# A nanobody against the helices of FliT

The target is the flagellar protein FliT from Desulfitobacterium, possibly just one domain of it. The site is a helical surface where hydrophobic side chains lie among acidic and polar ones.

Target sequence: MTEKTPESLWQDYLFLTKEMLKFLDKKDMELFHDLMSQRERMQTLIEETPDQGFRSSPEGRKLLTEIQGEDQILMSHFQATHSKAKHHHQVAEAYSGGNQRPVNHRNWVR

Starting nanobody: QVQLVESGGGSVQAGGSLRLSCAASGNISKIKTIGWFRQGPGKEREGVASINTRLDSTYYTDSVKGRFTISQDNAKNTIYLQMNSLKPEDTAMYFCAGGELYLLRSMSPSRYAYWGRGTQVTVSS

A model of the two together, with the target as the first chain:
């Protein structure tokens, strides 16, 4: 069985999302920012990779729903920690394929 | 400017063990993931195991899970692959590869930018 490229990339994206939450909660902000930068690069790679019907498959919908759930938890914890600062988050549009709740894209305000 | 050098290959009987080493040098700060790959005769290169060096997280393909262990010694910039319970089907040229992304489960050779020359592992029945 050869590697399932779209699925494995999304699984690594989920892994990075969970690691971001872990180190945010530990207040290791250097590693948190490194993970965030890496997740953004991973998103670019996923967008450049043929999906091959993965996001619309049962396995893909389940994985993307899990990613969206973890990302919502991450955003909640981030906002609770930084409630008075101008905050922003960027939610990848790729989450929105086939899940029950659309993911909104926001731009940072400087 | 990154150099990866494998060592520790050789011949063993089925059921035996070997430990492979991957020594990294040069501008290695940009390497986020080290993967071990293998290529048997007439076959495509396939992933074996990977490690995110800063996170120390590991992944194993199903064919080796439970038998192989990837680890690192950051003081020596060296990644190890401990191979136990070796089978004849493990016979291959083993390569160490470095990637600039935290790619753990995605073990596509095209995603790894730096490659060693490989070390031969031969397992006889």
């Amino acid at each position: 069985m050869t590697e399932k490229t779209p699925e494995s990339l999304w699984q690594d994206y989920l892994f990075l999302t969970k690691e971001m939450l872990k180190f945010l909660d530990k207040k290791d902000m250097e590693l948190f920012h490194d993970l965030m930068s890496q997740r953004e690069r991973m998103q670019t790679l996923i967008e450049e990779t043929p999906d091959q019907g993965f996001r619309s498959s049962p396995e893909g919908r389940k994985l993307l729903t899990e990613i969206q759930g973890e990302d919502q938890i991450l955003m909640s914890h981030f906002q609770a920690t930084h409630s008075k600062a101008k905050h922003h988050h960027q939610v990848a549009e790729a989450y929105s394929g086939g899940n029950q709740r659309p993911v909104n894209h926001r731009n940072w305000v400087r | 400017q990154v150099q990866l050098v494998e060592s520790g290959g050789g011949s063993v009987q089925a059921g035996g063990s070997l430990r492979l080493s991957c020594a990294a040098s040069g501008n290695i700060s940009k390497i986020k993931t080290i993967g071990w790959f293998r290529q048997g005769p007439g076959k495509e290169r396939e992933g074996v195991a990977s490690i995110n060096t800063r996170l120390d997280s590991t992944y194993y393909t199903d064919s080796v899970k439970g038998r192989f262990t990837i680890s690192q010694d950051n003081a020596k910039n060296t990644i190890y692959l401990q191979m136990n319970s070796l089978k004849p089907e493990d016979t291959a040229m083993y390569f160490c590869a470095g990637g600039e992304l935290y790619l753990l489960r995605s073990m596509s050779p095209s995603r790894y930018a730096y490659w060693g020359r490989g070390t031969q592992v031969t397992v006889s029945s």

Numbering runs sequentially along each chain, without an antibody scheme. All structures and binding effects here come from computation, not experiment.

Initially, the binder's CDR2 loop lies against target Phe15, Leu31 and Leu35, while CDR3 stretches from target Asp12 across to Gln38 and Arg41. Lys32 in CDR1 forms a salt bridge with target Asp34. Each variant carries swaps in the binder and is compared with the template, the best design so far.

## CDR2 and the middle of CDR3

The first variant is N52L + M107L + S108G. Asn52 only grazes target Phe15, while Met107 and Ser108 make backbone hydrogen bonds to target Glu3. Predicted binding is stronger, and this becomes the template. The binder shifts, Leu52 rests against Phe15, and Ser106 gains hydrogen bonds to target Ser8 and Asp12, although positions 107 and 108 let go of Glu3. Leucine suits an aromatic neighbour, but no single swap can take the credit.

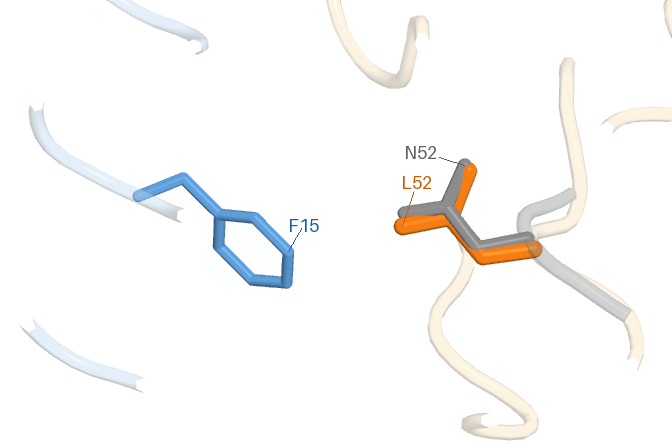
N52L beside target Phe15, with the old side chain gray, the new one orange and target residues blue. Here and below, any dashes link polar atoms that lie close in one sampled model; the text follows the consensus of the predictions, so the two can differ.

R54D reverses the charge of an arginine that forms salt bridges with target Glu30 and Asp34 and leans on Leu31. Predicted binding is weaker. The new aspartate sits close to Asp34, so attraction has probably turned into repulsion. The template keeps Arg54.

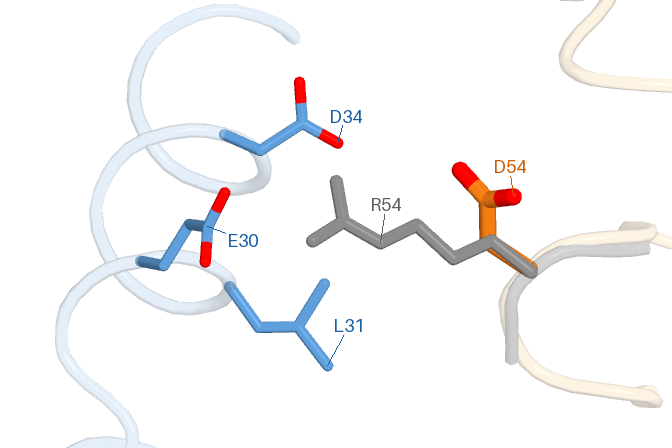
R54D with target Glu30, Leu31 and Asp34.

Next comes Y102I + S106N + P109L. Tyr102 lies among target Leu16, Asp34, Leu35 and Gln38, hydrogen bonding to Asp34 and, through a backbone interaction, to Gln38. Ser106 bonds to target Ser8 and Asp12, and Pro109 brushes Glu3. Predicted binding is greatly reduced. Ile102 retains Leu16 and Gln38 but loses Asp34 and Leu35, while Asn106 loses Asp12. Either loss could matter, since each removes a link to a target aspartate.

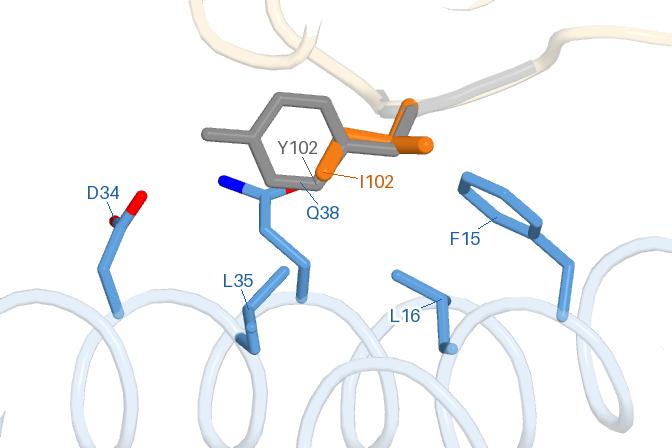
Y102I with target Phe15, Leu16, Asp34, Leu35 and Gln38.

S57I + L103K changes a serine that touches target Phe15 and a leucine that touches target Met42. The result is much weaker predicted binding. The nanobody docks differently, with Ile57 against target Gln38 and Lys103 lacking a stable partner. A charge may be unwelcome beside Met42, or a branched side chain may crowd Phe15; this variant cannot separate the two.

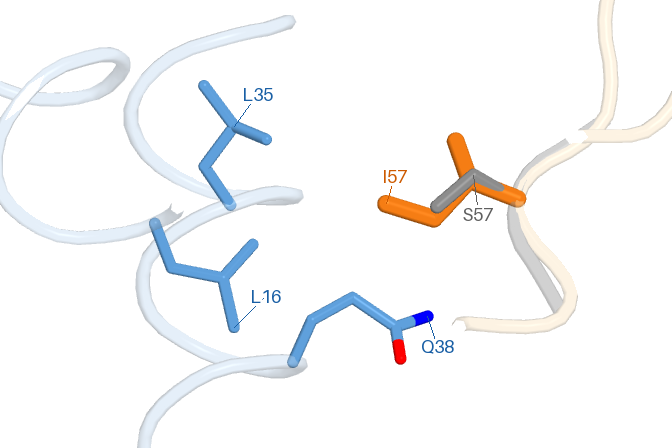
S57I with target Leu16, Leu35 and Gln38, the old binder superimposed on the new pose.

Y102K, alone, puts lysine in place of the tyrosine that spans target Leu16, Asp34, Leu35 and Gln38. Predicted binding is far weaker, and no reliable arrangement of the complex emerges. Lysine could in principle pair with Asp34, but it probably cannot replace a broad ring between two leucines. Tyr102 stays.

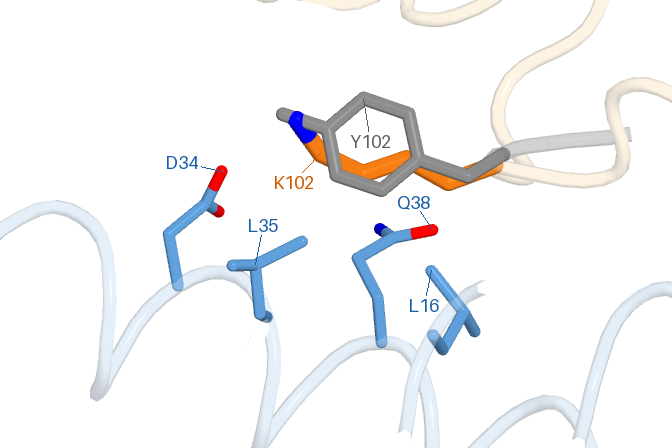
Y102K superimposed on the template's pose, with target Leu16, Asp34, Leu35 and Gln38.

## The loops around target Asp12 and Phe15

R105F replaces an arginine that lies against target Gln11 and makes a backbone hydrogen bond to Asp12. Predicted binding is improved, and the swap enters the template. Phe105 keeps the backbone bond and contacts Gln11, Asp12 and Phe15, while binder Leu55 trades target Leu35 for Phe23. The arginine's initial salt bridge to Asp12 was already absent from the previous template, so a ring that covers more surface may come at little cost.

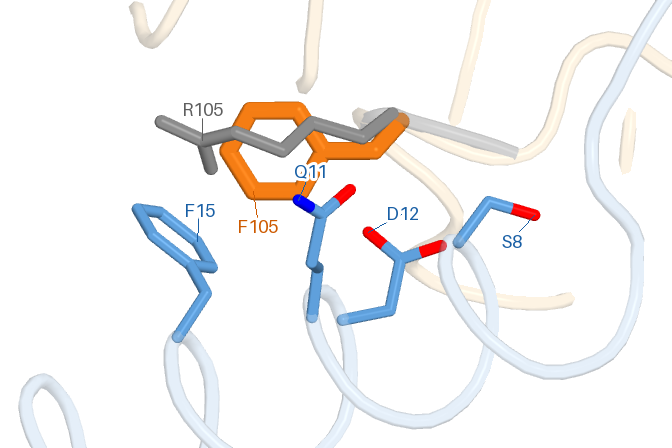
R105F with target Ser8, Gln11, Asp12 and Phe15.

In L52P + L101A + Y102V, the outgoing residues are Leu52 on target Phe15, Leu101 on target Arg41, and Tyr102 between the target's Leu16 and Leu35. Predicted binding is sharply reduced, and the binder's placement becomes uncertain. All three side chains shrink, plausibly leaving gaps, and proline may also distort CDR2.

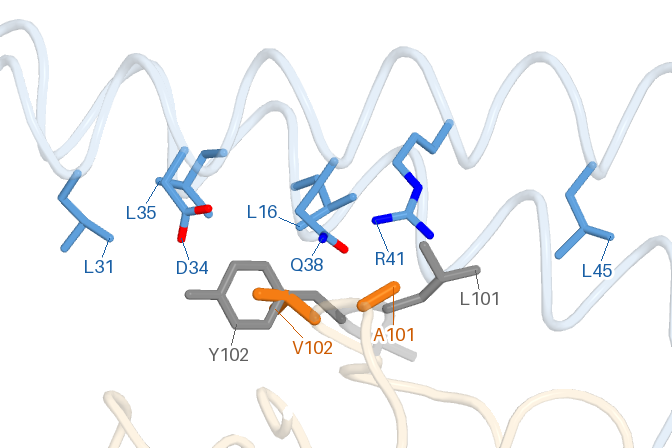
Y102V and L101A overlaid on the template's pose, with target Leu16, Leu31, Asp34, Leu35, Gln38, Arg41 and Leu45.

L104M exchanges one hydrophobic residue for another. Leu104 contacts target Phe15 and makes a backbone hydrogen bond to Asp12. Here predicted binding is much weaker, with no dependable model of the complex. Methionine has the same backbone and is similarly greasy, so the known contacts do not explain the drop. Leucine's branched, less flexible shape may be what fits.

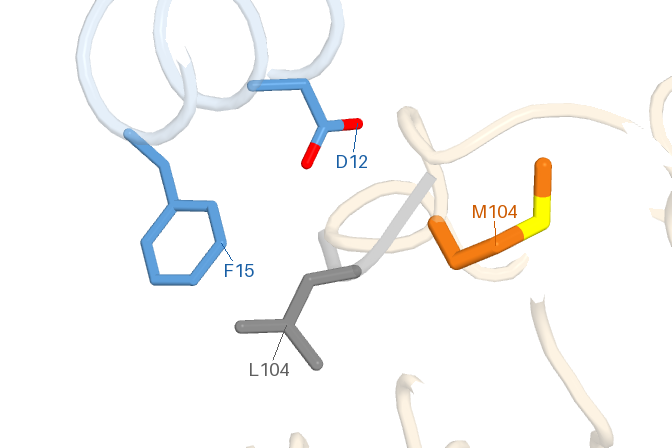
L104M overlaid on the template's pose, with target Asp12 and Phe15.

L55M + Y102K + G108R spans two loops. Leu55 touches target Phe15, Phe23 and Leu31, Tyr102 holds its place by target Asp34, and Gly108 has a backbone bond to target Glu3 in this template. Predicted binding is greatly reduced, and the docking is unresolved. Y102K did as much alone, so little can be learned about its companions.

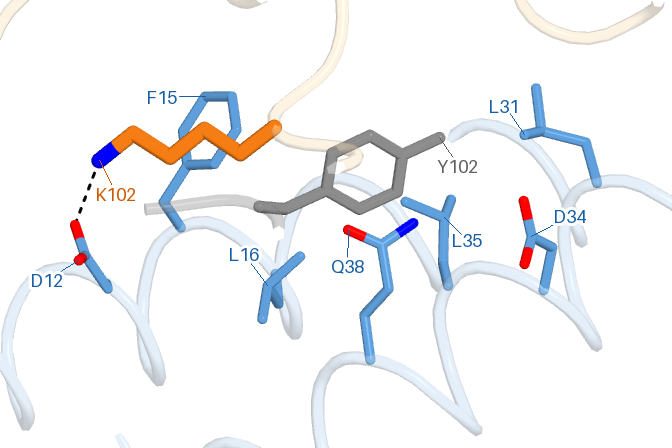
Y102K with target Asp12, Phe15, Leu16, Leu31, Asp34, Leu35 and Gln38.

L103I + F105Y alters the leucine on target Met42 and the phenylalanine over target Gln11, Asp12 and Phe15. Predicted binding comes out far weaker. The binder adopts another orientation, with Ile103 against target Leu31 and Asp34, and Tyr105 hydrogen bonding to Asp34 and Arg41. These contacts replace the old ones rather than adding to them. Either the earlier branching of isoleucine or the added hydroxyl could disfavor the original fit.

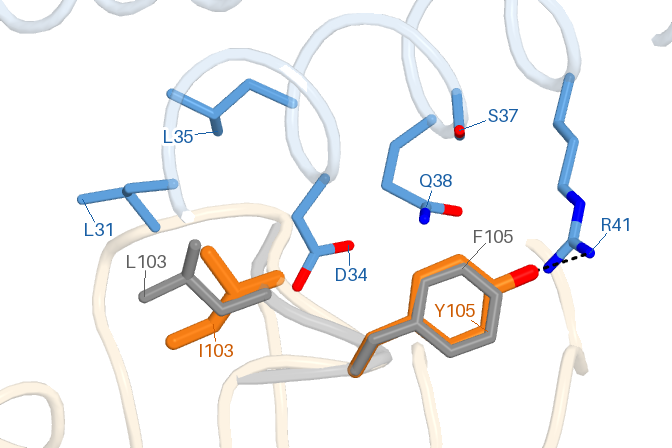
F105Y and L103I with target Leu31, Asp34, Leu35, Ser37, Gln38 and Arg41, the old binder superimposed on the new pose.

With L55F + L101V + F105P, the swaps reach Leu55 in the target's Phe15, Phe23 and Leu31 cluster, Leu101 beside target Arg41, and Phe105 beside target Asp12. Predicted binding is heavily reduced, and no trustworthy pose is found. Proline lacks both the ring surface of phenylalanine and a backbone NH to offer Asp12. That is a plausible cause, though the other swaps may contribute.

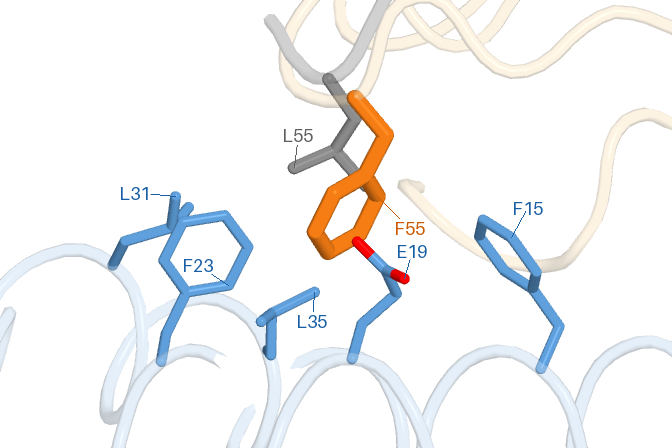
L55F overlaid on the template's pose, with target Phe15, Glu19, Phe23, Leu31 and Leu35.

## The rim of CDR2 and the length of CDR3

S57N enlarges the small polar residue beside target Phe15. Predicted binding is essentially unchanged, and the template keeps serine. Asn57 still touches Phe15, although binder Leu55 loses target Phe23 and Leu103 loses target Met42. The position seems to accept a slightly larger polar group without benefit.

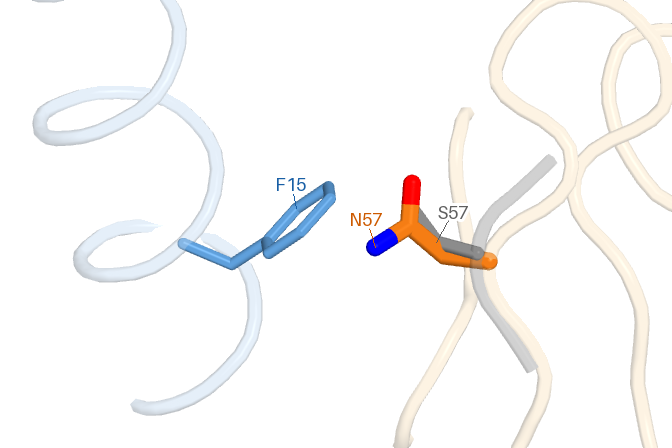
S57N beside target Phe15.

L101V + Y102F + S106Y involves Leu101 on target Arg41, Tyr102 with its hydrogen bond to target Asp34, and Ser106 with its bonds to target Ser8 and Asp12. Predicted binding is much weaker, leaving the interface poorly defined. Phenylalanine lacks the hydroxyl that can reach Asp34, and tyrosine may be too bulky for serine's place. With three swaps together, the hydroxyl's own worth remains unknown.

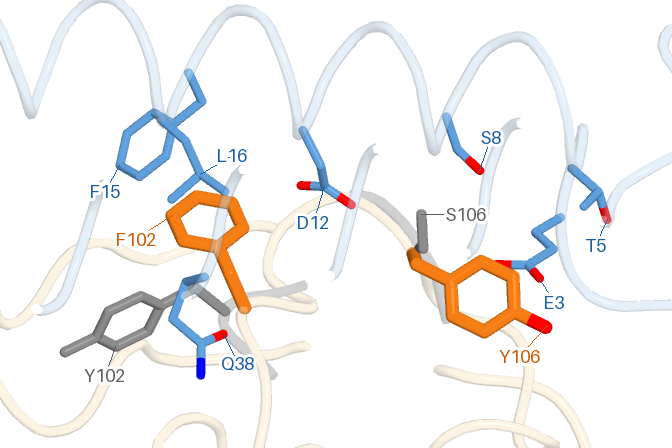
Y102F and S106Y overlaid on the template's pose, with target Glu3, Thr5, Ser8, Asp12, Phe15, Leu16 and Gln38.

R111L + A113D moves to the far end of CDR3. Arg111 forms a salt bridge with target Glu3 and rests on Leu45, while Ala113 has no lasting target contact. Predicted binding is stronger, making this the new template. Leu111 keeps Leu45 without the salt bridge, Asp113 stays clear of the target, and binder Leu103 loses target Met42. No added contact explains the gain. Leucine may suit Leu45 better, or the aspartate may act indirectly on the loop.

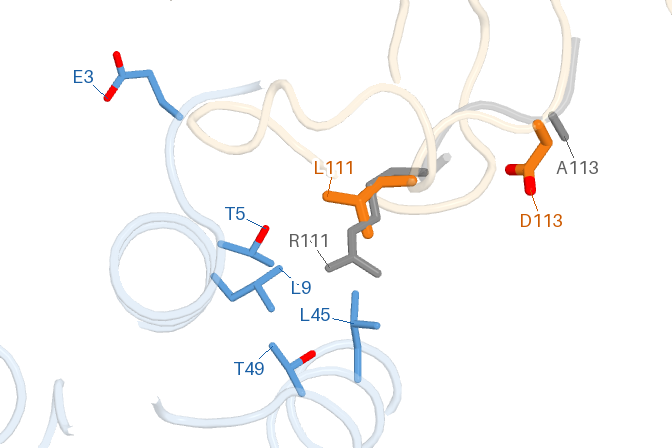
R111L and A113D with target Glu3, Thr5, Leu9, Leu45 and Thr49.

Y102K + L104A + S106E changes Tyr102 by target Asp34 and Gln38, Leu104 on target Phe15, and Ser106 by target Ser8 and Asp12. Predicted binding is greatly reduced, with no credible docking. Y102K could account for this alone. In addition, alanine offers Phe15 less surface, and glutamate would bring negative charge near Asp12.

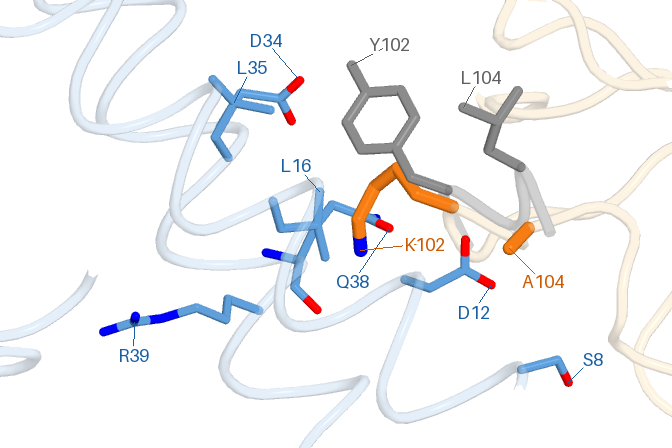
Y102K and L104A overlaid on the template's pose, with target Ser8, Asp12, Leu16, Asp34, Leu35, Gln38 and Arg39.

P109V replaces a proline that has no consistent contact with the target. Predicted binding stays about the same, so proline remains. Val109 only skims target Thr2 and Glu3, and binder Leu111 picks up target Lys4. Such peripheral contacts appear to add little.

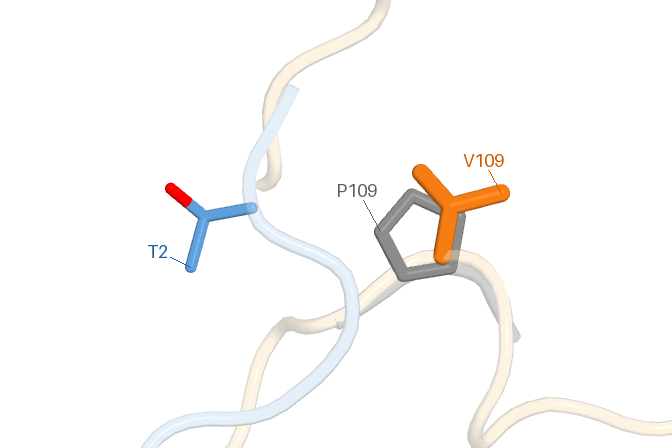
P109V near target Thr2.

## The whole interface

The best design is the template carrying N52L + R105F + M107L + S108G + R111L + A113D. Its predicted binding is much stronger than that of the starting nanobody, and its interface is modelled with confidence.

Final sequence: QVQLVESGGGSVQAGGSLRLSCAASGNISKIKTIGWFRQGPGKEREGVASILTRLDSTYYTDSVKGRFTISQDNAKNTIYLQMNSLKPEDTAMYFCAGGELYLLFSLGPSLYDYWGRGTQVTVSS

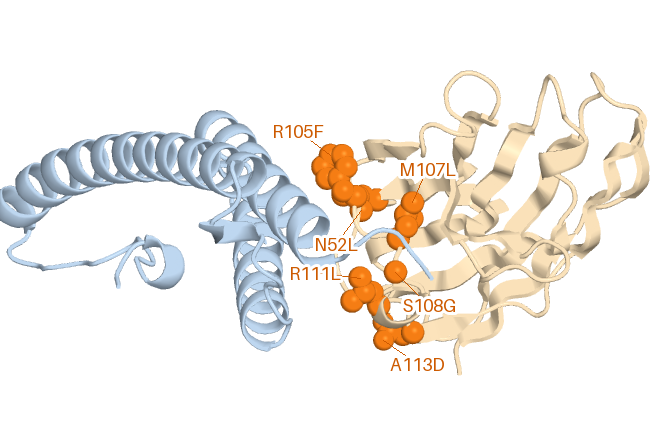
The final complex, with the target pale blue, the binder pale orange and side chains that differ from the start as orange spheres.

The predictions favor a binder that covers the target's hydrophobic patch while satisfying the acids around it. At the centre, they favor Tyr102, whose ring meets target Leu16 and Leu35 and whose hydroxyl can reach Asp34. Binder Leu52, Leu55 and Leu104 gather around target Phe15, with small polar Ser57 alongside, where asparagine is also tolerated.

On one side, binder Phe105 covers target Gln11 and Asp12, the backbone of residues 104 to 106 bonds to Asp12, and the compact Ser106 bonds to Ser8 and Asp12. On the other, positive binder side chains suit the target's acids: Arg54 pairs with Glu30 and Asp34, and Lys32 with Asp34. Binder Leu101 and Leu111 provide nonpolar contact with target Arg41 and Leu45, respectively.

The clearest things to avoid, each tested alone, are aspartate at binder position 54, lysine at 102 and methionine at 104. Swaps at 101, 103 and 106 appear only in combinations with much weaker predicted binding, so keeping Leu101, Leu103 and Ser106 is the cautious choice.